# Substitutions in a minibinder against a cupin domain protein

The target is a cupin type-2 domain-containing protein from Eurotiales.

Target sequence: MPPYEKNPLPYIRRYITTHNTEGESIFLSHAQVPDYLPSTPTGEDGEIALLYATTNMPASVDAEADVAQYDEFLHQPPGITVDNGTLFRLIDLRPGKATPMHRTVSVDYGVIIEGDVDLVLDSGASRHMHRGDVSVQRGTAHSFRNRSDTDWCRMLFVYLPMDKLNIQGKELKAEVYDEGFDNPDDGEGDQGDSNEAK

Starting minibinder: KFRLSADDLDDEEMKKIEEKLKEFIKEYNKNRGVGNPEEAVKQFEEKIKSMDDEERKEYLVEMFIFMLIFNRKRR

A model of the two together, with the target as the first chain:
């Protein structure tokens, strides 16, 4: 098996703010939580980082309890979502790679930081997303697919809690398919976008 | 090829997923060089034991999604 090439995208610096004993705004020290998150390979598909997390809504930041909980999640992965809280993630996909088709019961805000990505829904509908394009997922089953065979893509996500979703008497719950899910949109350019369910 | 949904997990499937997730949690801790893998697994077991059936199924599927995204290694 050929070795994977190193991720050419710059590492992420993330700054967290806090307060001193006088109530003035300051930066959290690098010794508590490093300003950078080295990319951690997730395998052949790409790299993922957890940029922050909160476990209350509204968030509770007293005594830096949220910082401590975030640090704990770096040891104890929280999954994709948390109940009554938020997760903030960065996902880099290698050329030609994609996430599995999946649903979480969450509202997800996403933005393309770098590259070209297809957002594919389980209906067969899709959108080509460019750098700066945003997505709002409302408990939908989807896959993000790197459209480039040569360049990495980078995506930023915030996952928010969502109430149960019932459609036609069926509750839509967390699910995932293997990569063999037949739902590619073979559309091109503008034809690559689809609003048709099939 | 498979499909995993919180909507239709039976007890046997949940046991299999729990065992895969315990192995994943150990590897996650080892690969990051922090924490205690055995304590991490124990905390996971306590967390899922505290959930009702509906919560547990949703949580297990979400953890499995994360495992697939995070743990798909080498080709």
């Amino acid at each position: 098996m050929p070795p994977y090439e190193k991720n050419p995208l710059p590492y992420i610096r993330r700054y967290i703010t806090t307060h001193n004993t006088e109530g003035e705004s300051i930066f959290l020290s690098h010794a508590q939580v490093p300003d950078y998150l080295p990319s951690t390979p997730t395998g052949e598909d790409g790299e993922i980082a957890l940029l922050y997390a909160t476990t209350n809504m509204p968030a509770s930041v007293d005594a830096e309890a949220d910082v401590a909980q975030y640090d704990e999640f770096l040891h104890q992965p929280p999954g994709i979502t948390v109940d009554n809280g938020t997760l903030f993630r960065l996902i880099d996909l290698r050329p030609g790679k994609a996430t599995p088709m999946h649903r979480t019961v969450s509202v997800d805000y996403g933005v393309i930081i770098e590259g070209d990505v297809d957002l594919v829904l389980d209906s067969g509908a899709s959108r080509h997303m460019h750098r700066g394009d945003v997505s709002v997922q409302r408990g939908t089953a989807h896959s993000f697919r790197n459209r480039s065979d040569t360049d990495w893509c980078r995506m930023l996500f915030v996952y928010l809690p969502m109430d149960k979703l019932n459609i036609q008497g069926k509750e839509l719950k967390a699910e995932v398919y293997d990569e063999g899910f037949d739902n590619p949109d073979d559309g091109e350019g503008d034809q690559g976008d689809s609003n048709e369910a099939k | 090829k498979f499909r995993l949904s919180a909507d239709d997990l039976d007890d046997e499937e949940m046991k299999k997923i729990e065992e895969k997730l315990k192995e994943f949690i150990k590897e996650y801790n080892k690969n990051r060089g922090v924490g205690n893998p055995e304590e991490a697994v124990k905390q996971f077991e306590e967390k899922i034991k505290s959930m009702d059936d509906e919560e547990r199924k949703e949580y297990l599927v979400e953890m499995f999604i994360f495992m697939l995204i995070f743990n798909r290694k080498r080709r």

All structures and changes in binding described here are computed, and none is measured.

## R3N + R32F

The R3N + R32F mutant is predicted to perform on par with the starting binder, which remains the working design. Asn3, in the binder's strand, still lies against target Tyr177 but gives up arginine's salt bridge to Glu175. Phe32, in the first helix, rests on target Leu74 but cannot hydrogen-bond to its backbone. Either these polar contacts matter little or new contacts from binder Ile25 and Tyr28 compensate.

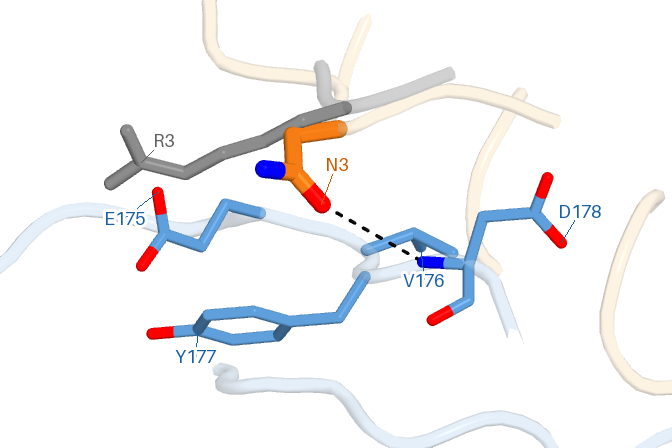
R3N beside target Glu175 to Asp178, with the old side chain gray, the new one orange and target residues blue. In every panel, a dashed line is a polar contact in that particular model; the description keeps to bonds found in a majority of the models.

## Q43Y + E62H + M63K

Q43Y + E62H + M63K is a worse predicted binder than the working design and is discarded. Previously, binder Gln43 only grazed the target, while in the third helix Glu62 hydrogen-bonded to target Thr81 and Met63 lay against Pro77. The mutant cannot be placed reliably on the target, so its contacts offer no explanation.

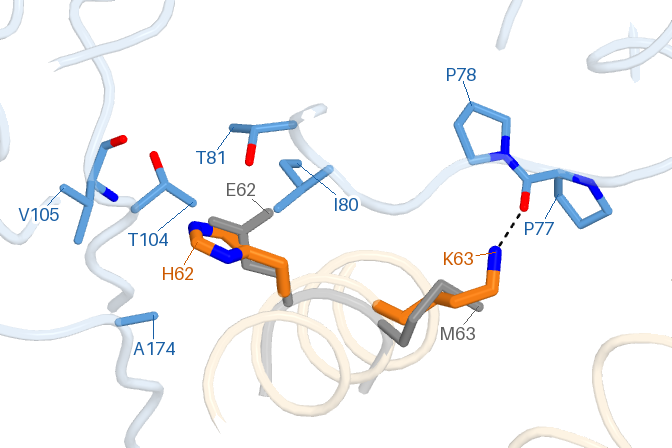
E62H and M63K near target Pro77, Ile80, Thr81 and Thr104.

## R3K + F24D

On this prediction, R3K + F24D leaves binding about the same, and the working design stands. Lys3 reproduces arginine's contacts with target Glu175 and Tyr177, as suits another long cation. Binder Phe24 only brushed target Pro77, so little seems lost when Asp24 makes no lasting contact.

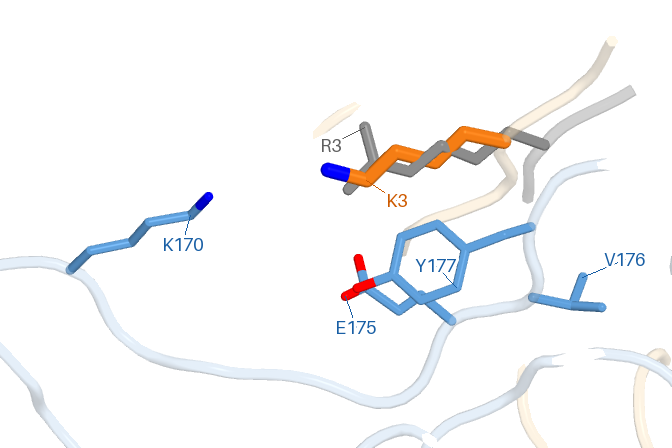
R3K with target Lys170, Glu175 and Tyr177.

## D7N + R74I

With D7N + R74I, predicted binding goes up, and this mutant becomes the working design. In the loop after the binder's strand, Asp7 formed a salt bridge with target Lys173. Neutral Asn7 lies against that lysine and hydrogen-bonds to the backbone of Glu171, which an amide can do as a donor. Near the binder's C-terminus, Ile74 loses arginine's marginal contacts. The new bond may explain the gain, but neither substitution is tested alone.

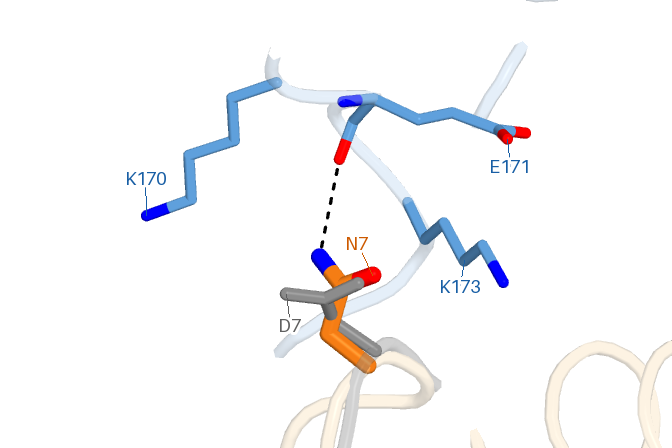
D7N with target Lys170, Glu171 and Lys173.

## R32K + E58L

The binder carrying R32K + E58L is expected to underperform the working design and is set aside. Arg32 hydrogen-bonded to the backbone of target Asp35, Leu37 and Leu74, whereas Lys32 hardly reaches the surface. In the third helix, Leu58 cannot form glutamate's hydrogen bond to the backbone of target Ala174. Either loss could contribute.

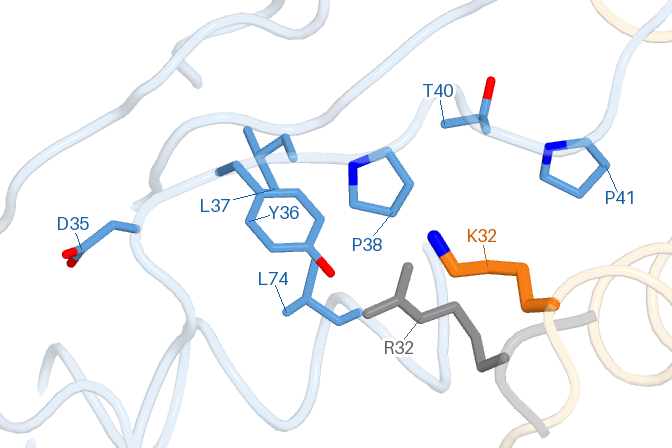
R32K with target Asp35, Leu37 and Leu74.

## E58L + I69M

Against the target, E58L + I69M is predicted to perform worse than the working design, which is retained. Binder Met69 settles against target Thr99, Pro100 and His102, improving on isoleucine's glancing contacts. Leu58, however, again forfeits the bond to target Ala174. Two declines sharing E58L suggest that this polar anchor matters.

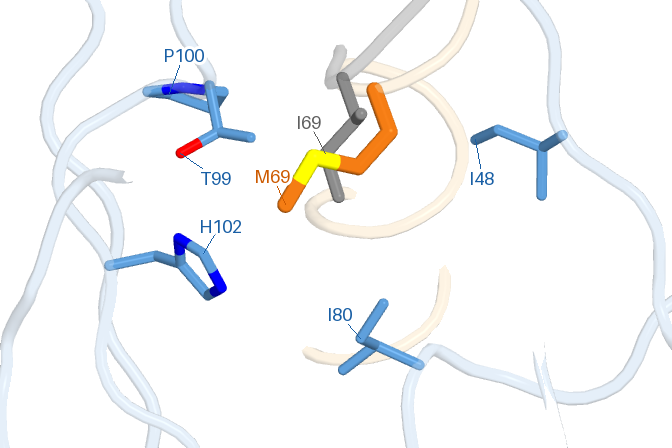
I69M with target Thr99, Pro100 and His102.

## S5Q + R72A

S5Q + R72A is modelled as a weaker binder than the working design and is dropped. In the strand, Gln5 gains a hydrogen bond to target Glu175, which serine scarcely reached. After the third helix, Ala72 loses arginine's salt bridge to target Asp45 and its hydrogen bond to the Ala98 backbone. These losses, with that of binder Glu58's bond to target Ala174, plausibly outweigh the gain.

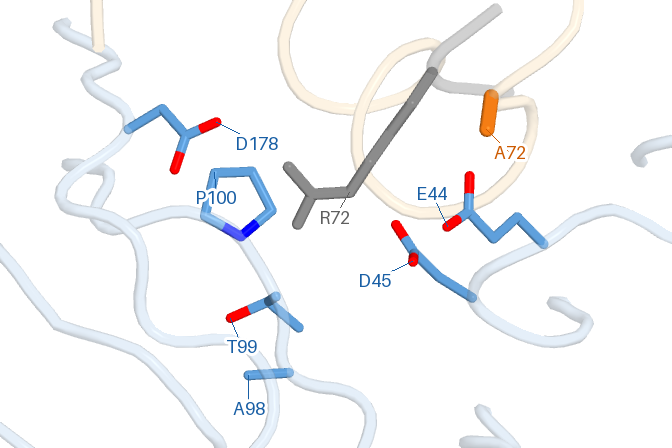
R72A with target Asp45, Ala98 and Pro100.

## A40Q + V61A

By this prediction, A40Q + V61A weakens binding, so neither substitution is kept. Gln40, in the second helix, reaches target His75 and hydrogen-bonds to Gln76, which alanine only grazed. In the third helix, Ala61 loses valine's packing against target Ala174 and Glu175. The binder shifts, and its Leu4 and Ala6 lose contacts, suggesting that valine's bulk helps seat the neighbouring strand.

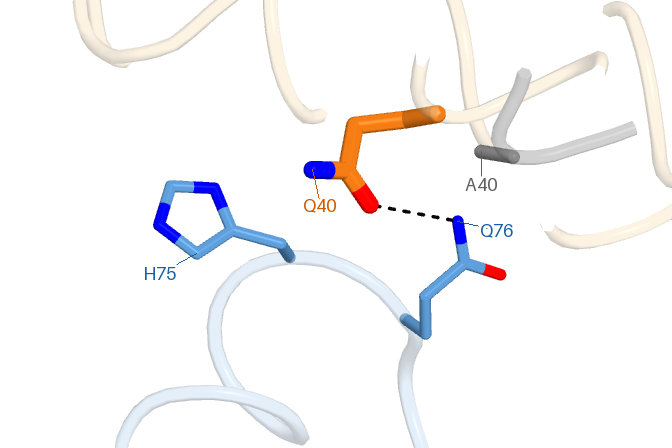
A40Q with target His75 and Gln76.

## F2V + F24V + E62V

With F2V + F24V + E62V, computed binding goes down, and the working design is unchanged. Val2 keeps the backbone bond to target Asp178 but loses the packing there, and Val24 no longer reaches target Thr40. Val62 fits against target Gly79 to Thr81 but loses glutamate's hydrogen bonds to Thr81. The cost could lie in those bonds or in the reduced bulk at the other positions.

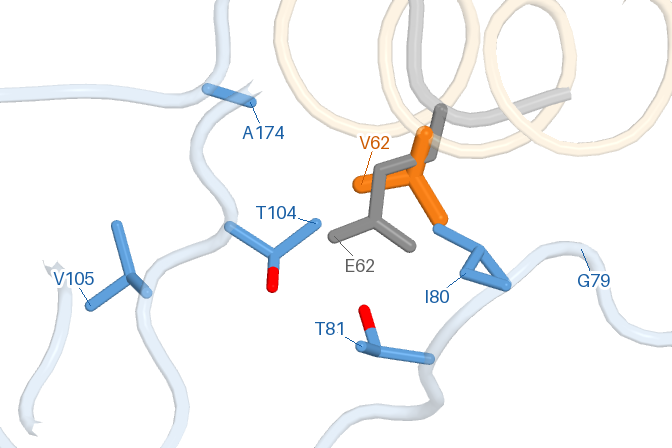
E62V with target Gly79, Ile80, Thr81 and Thr104.

## R3H + N29L

The binder carrying R3H + N29L is predicted to outperform the working design and replaces it. His3 stays against target Tyr177 without the Glu175 salt bridge. In the first helix, Leu29 exchanges a hydrogen bond to the backbone of target His75 for packing against that residue. Binder Ile69 and Phe70 also gain contacts, so the benefit may come from a closer overall fit.

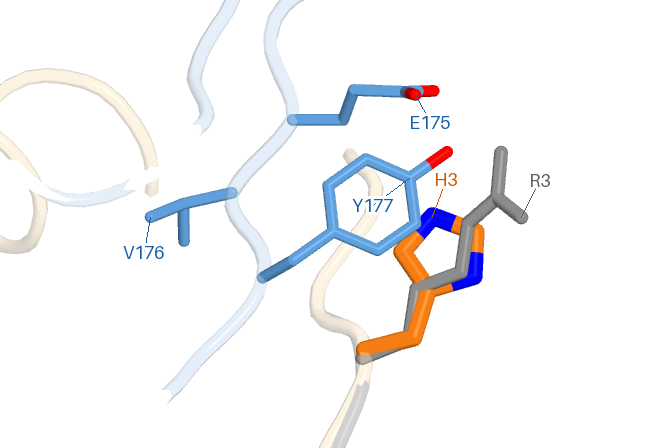
R3H with target Glu175, Val176 and Tyr177.

## L4R + R72E

L4R + R72E performs worse than the working design in the prediction and is not adopted. Arg4 preserves leucine's backbone pairing and packing with target Val176. Arg72 had contacted target Asp45, Ala98 and Pro100 and formed a salt bridge with Asp182. Glu72 loses all this and places a negative charge beside target Glu44 and Asp45. Repulsion is a likely cause, and the earlier R72A mutant also suggests that the arginine is useful.

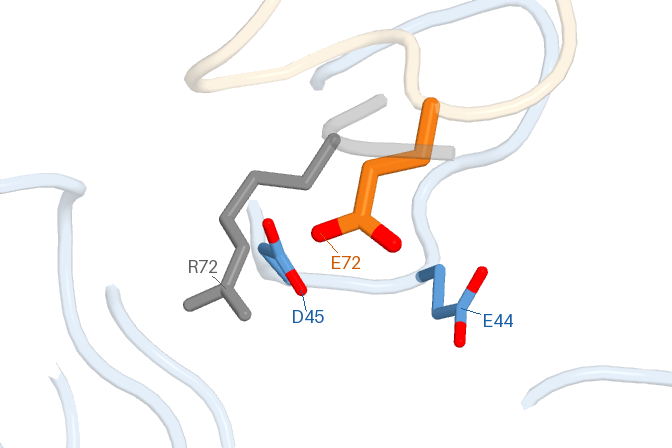
R72E near target Glu44 and Asp45, with the old binder laid onto the new pose.

## F2L + F66L + F70Q

F2L + F66L + F70Q is a better predicted binder and becomes the working design. Leu2 retains phenylalanine's contacts with target Asp178. In the third helix, Leu66 keeps target Ile80 and Arg89 but trades Ile48 and Pro77 for Gly79. Gln70 leaves target Pro41 to Gly43 for Ile48, and its backbone bonding extends from Asp45 to Glu44 and Gly46. Binder Tyr59 also engages target Pro77 and Gly79. Removing the two rings from the helix may let it sit closer, though no substitution is isolated.

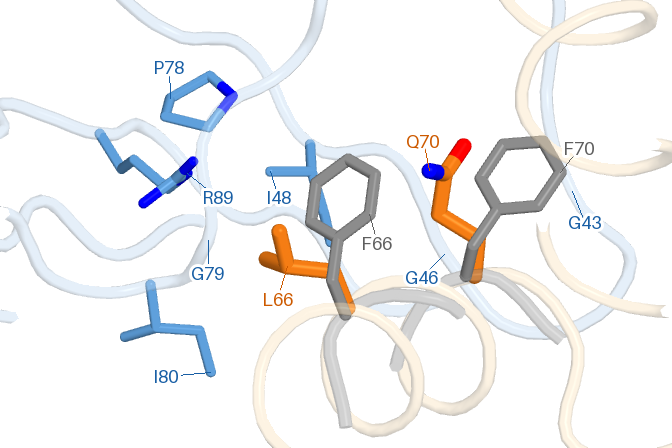
F70Q and F66L with target Gly46, Ile48, Gly79, Ile80 and Arg89.

## H3K + A6S + N31F

On this prediction, H3K + A6S + N31F makes binding weaker, and the mutant is discarded. Lys3 keeps target Tyr177 but loses the hydrogen bond to Glu175 that histidine makes in the working design. Ser6 keeps the backbone bond to target Ala174 but loses alanine's packing against Lys173. Phe31 improves on asparagine's slight contact by resting on target Thr40 and Pro41. That gain apparently cannot offset a looser strand and the loss of binder Glu62's bonds to target Thr81.

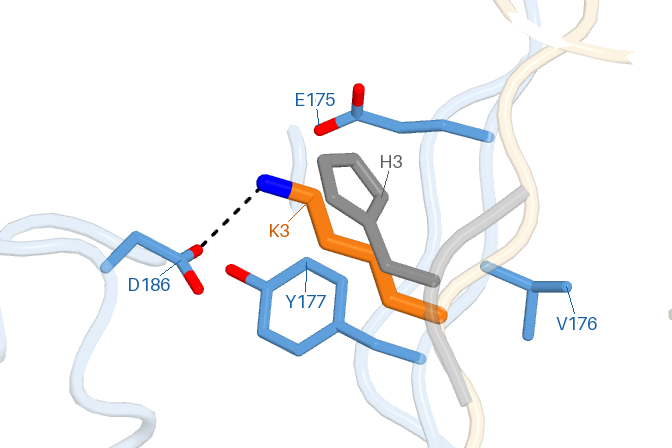
H3K with target Glu175, Val176 and Tyr177.

## Y28P + I74F

With Y28P + I74F, predicted binding stays about level, and the working design stands. In the first helix, Pro28 touches target Pro41, whereas tyrosine touched Pro77. Binder position 74 has no persistent contact with either side chain. The Tyr28 contact therefore appears replaceable, although proline generally strains a helix.

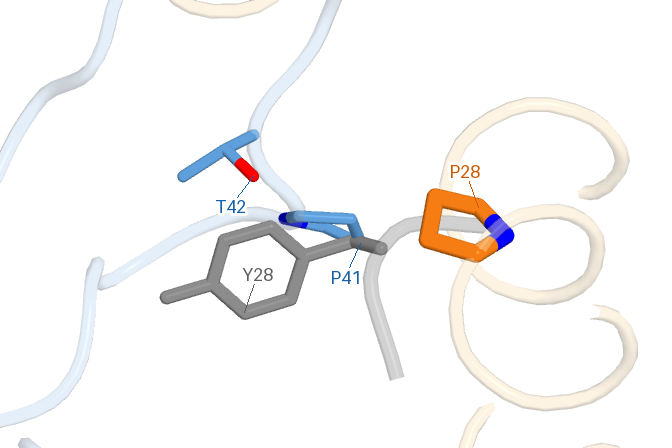
Y28P near target Pro41 and Thr42, with the old binder laid onto the new pose.

## H3I + L4Y

The binder carrying H3I + L4Y is expected to roughly match the working design and is not carried forward. Ile3 loses the bond to target Glu175 but lies along Val176 to Asp178, while Tyr4 keeps leucine's contacts with Val176. The backbone bond to target Asp178 passes from binder Leu2 to Lys1. The strand seems tolerant because its pairing relies on main-chain atoms.

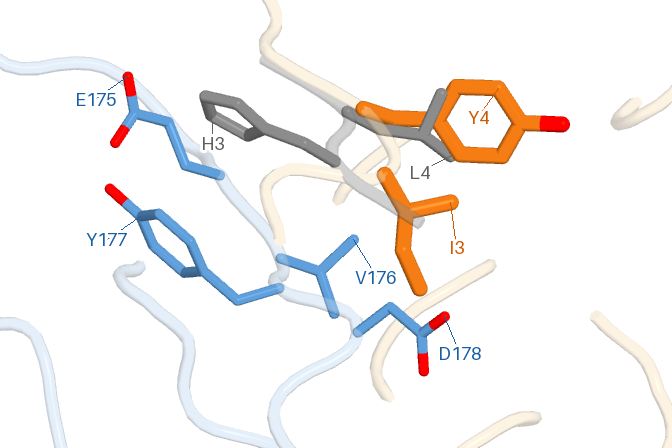
H3I and L4Y along target Glu175 to Asp178.

## A6K + Y59V

Against the target, A6K + Y59V is predicted to fare worse than the working design, which is retained. Lys6 keeps alanine's contacts with target Lys173 and Ala174. Val59 loses tyrosine's hydrogen bond to the backbone of target Pro77 and its packing against Gly79. Binder Asn7 and Glu58 also lose their bonds to the target backbone, so the decline may arise at either site.

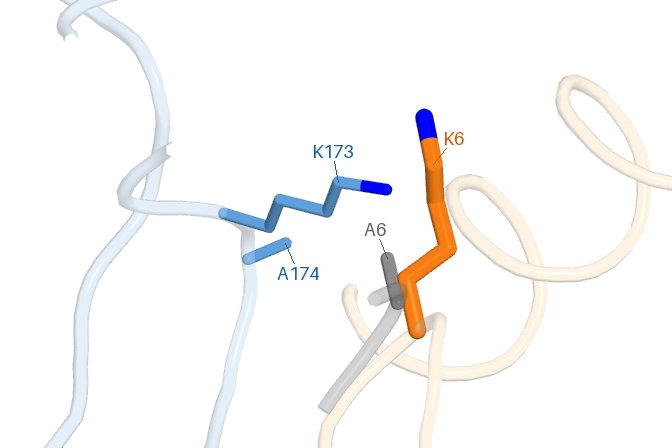
A6K with target Lys173 and Ala174.

## L66S + I74F

L66S + I74F is modelled as about as good a binder as the working design, which stays in place. Ser66 retains target Ile80 but loses Gly79 and Arg89, and binder Phe74 again makes no lasting contact. Binder Tyr59 also disengages, so new contacts from binder Arg32, Ala40 and Met63 may compensate.

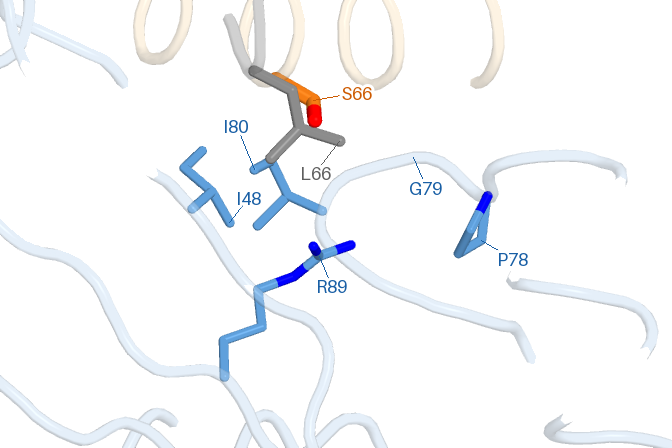
L66S with target Gly79, Ile80 and Arg89.

## What the predictions favor

The best design carries F2L + R3H + D7N + N29L + F66L + F70Q + R74I. Its predicted binding is far better than that of the starting binder, and its interface is modelled with confidence.

Final sequence: KLHLSANDLDDEEMKKIEEKLKEFIKEYLKNRGVGNPEEAVKQFEEKIKSMDDEERKEYLVEMFILMLIQNRKIR

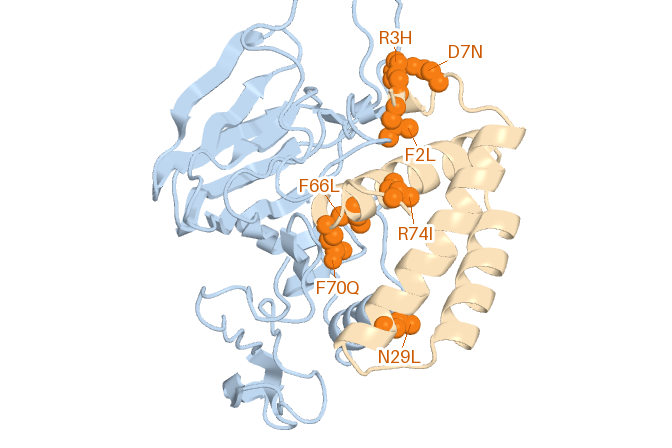
The final complex, with the target pale blue, the binder pale orange and side chains that differ from the start as orange spheres.

The predictions favor a binder whose positions 2 to 6 pair through the backbone with target Ala174 to Asp178. Side chains at positions 3 and 4 can vary. The best design follows this strand with a neutral amide at position 7, bonded to the backbone of target Glu171.

The third helix carries much of the remaining interface. Glutamates at binder positions 58 and 62 hydrogen-bond to target Ala174 and Thr81. Aliphatic side chains at binder positions 61, 65, 66, 68 and 69 cover a surface that includes target Ile48, Ile80, Pro100, Ala174 and Val176, although position 66 tolerates serine. Leu66 with Gln70 is favored over a pair of phenylalanines, and binder Arg72 suits the acidic patch around target Asp45. At the periphery, binder Leu29 rests on target His75, while positions 28 and 74 appear permissive.

Because every mutant combines substitutions, these assignments remain inferences. The predictions argue against replacing binder Glu58 or Glu62, shrinking Val61, or removing or reversing the charge of Arg72. Extra contacts at the edge of the interface do not appear to make up for losing these anchors.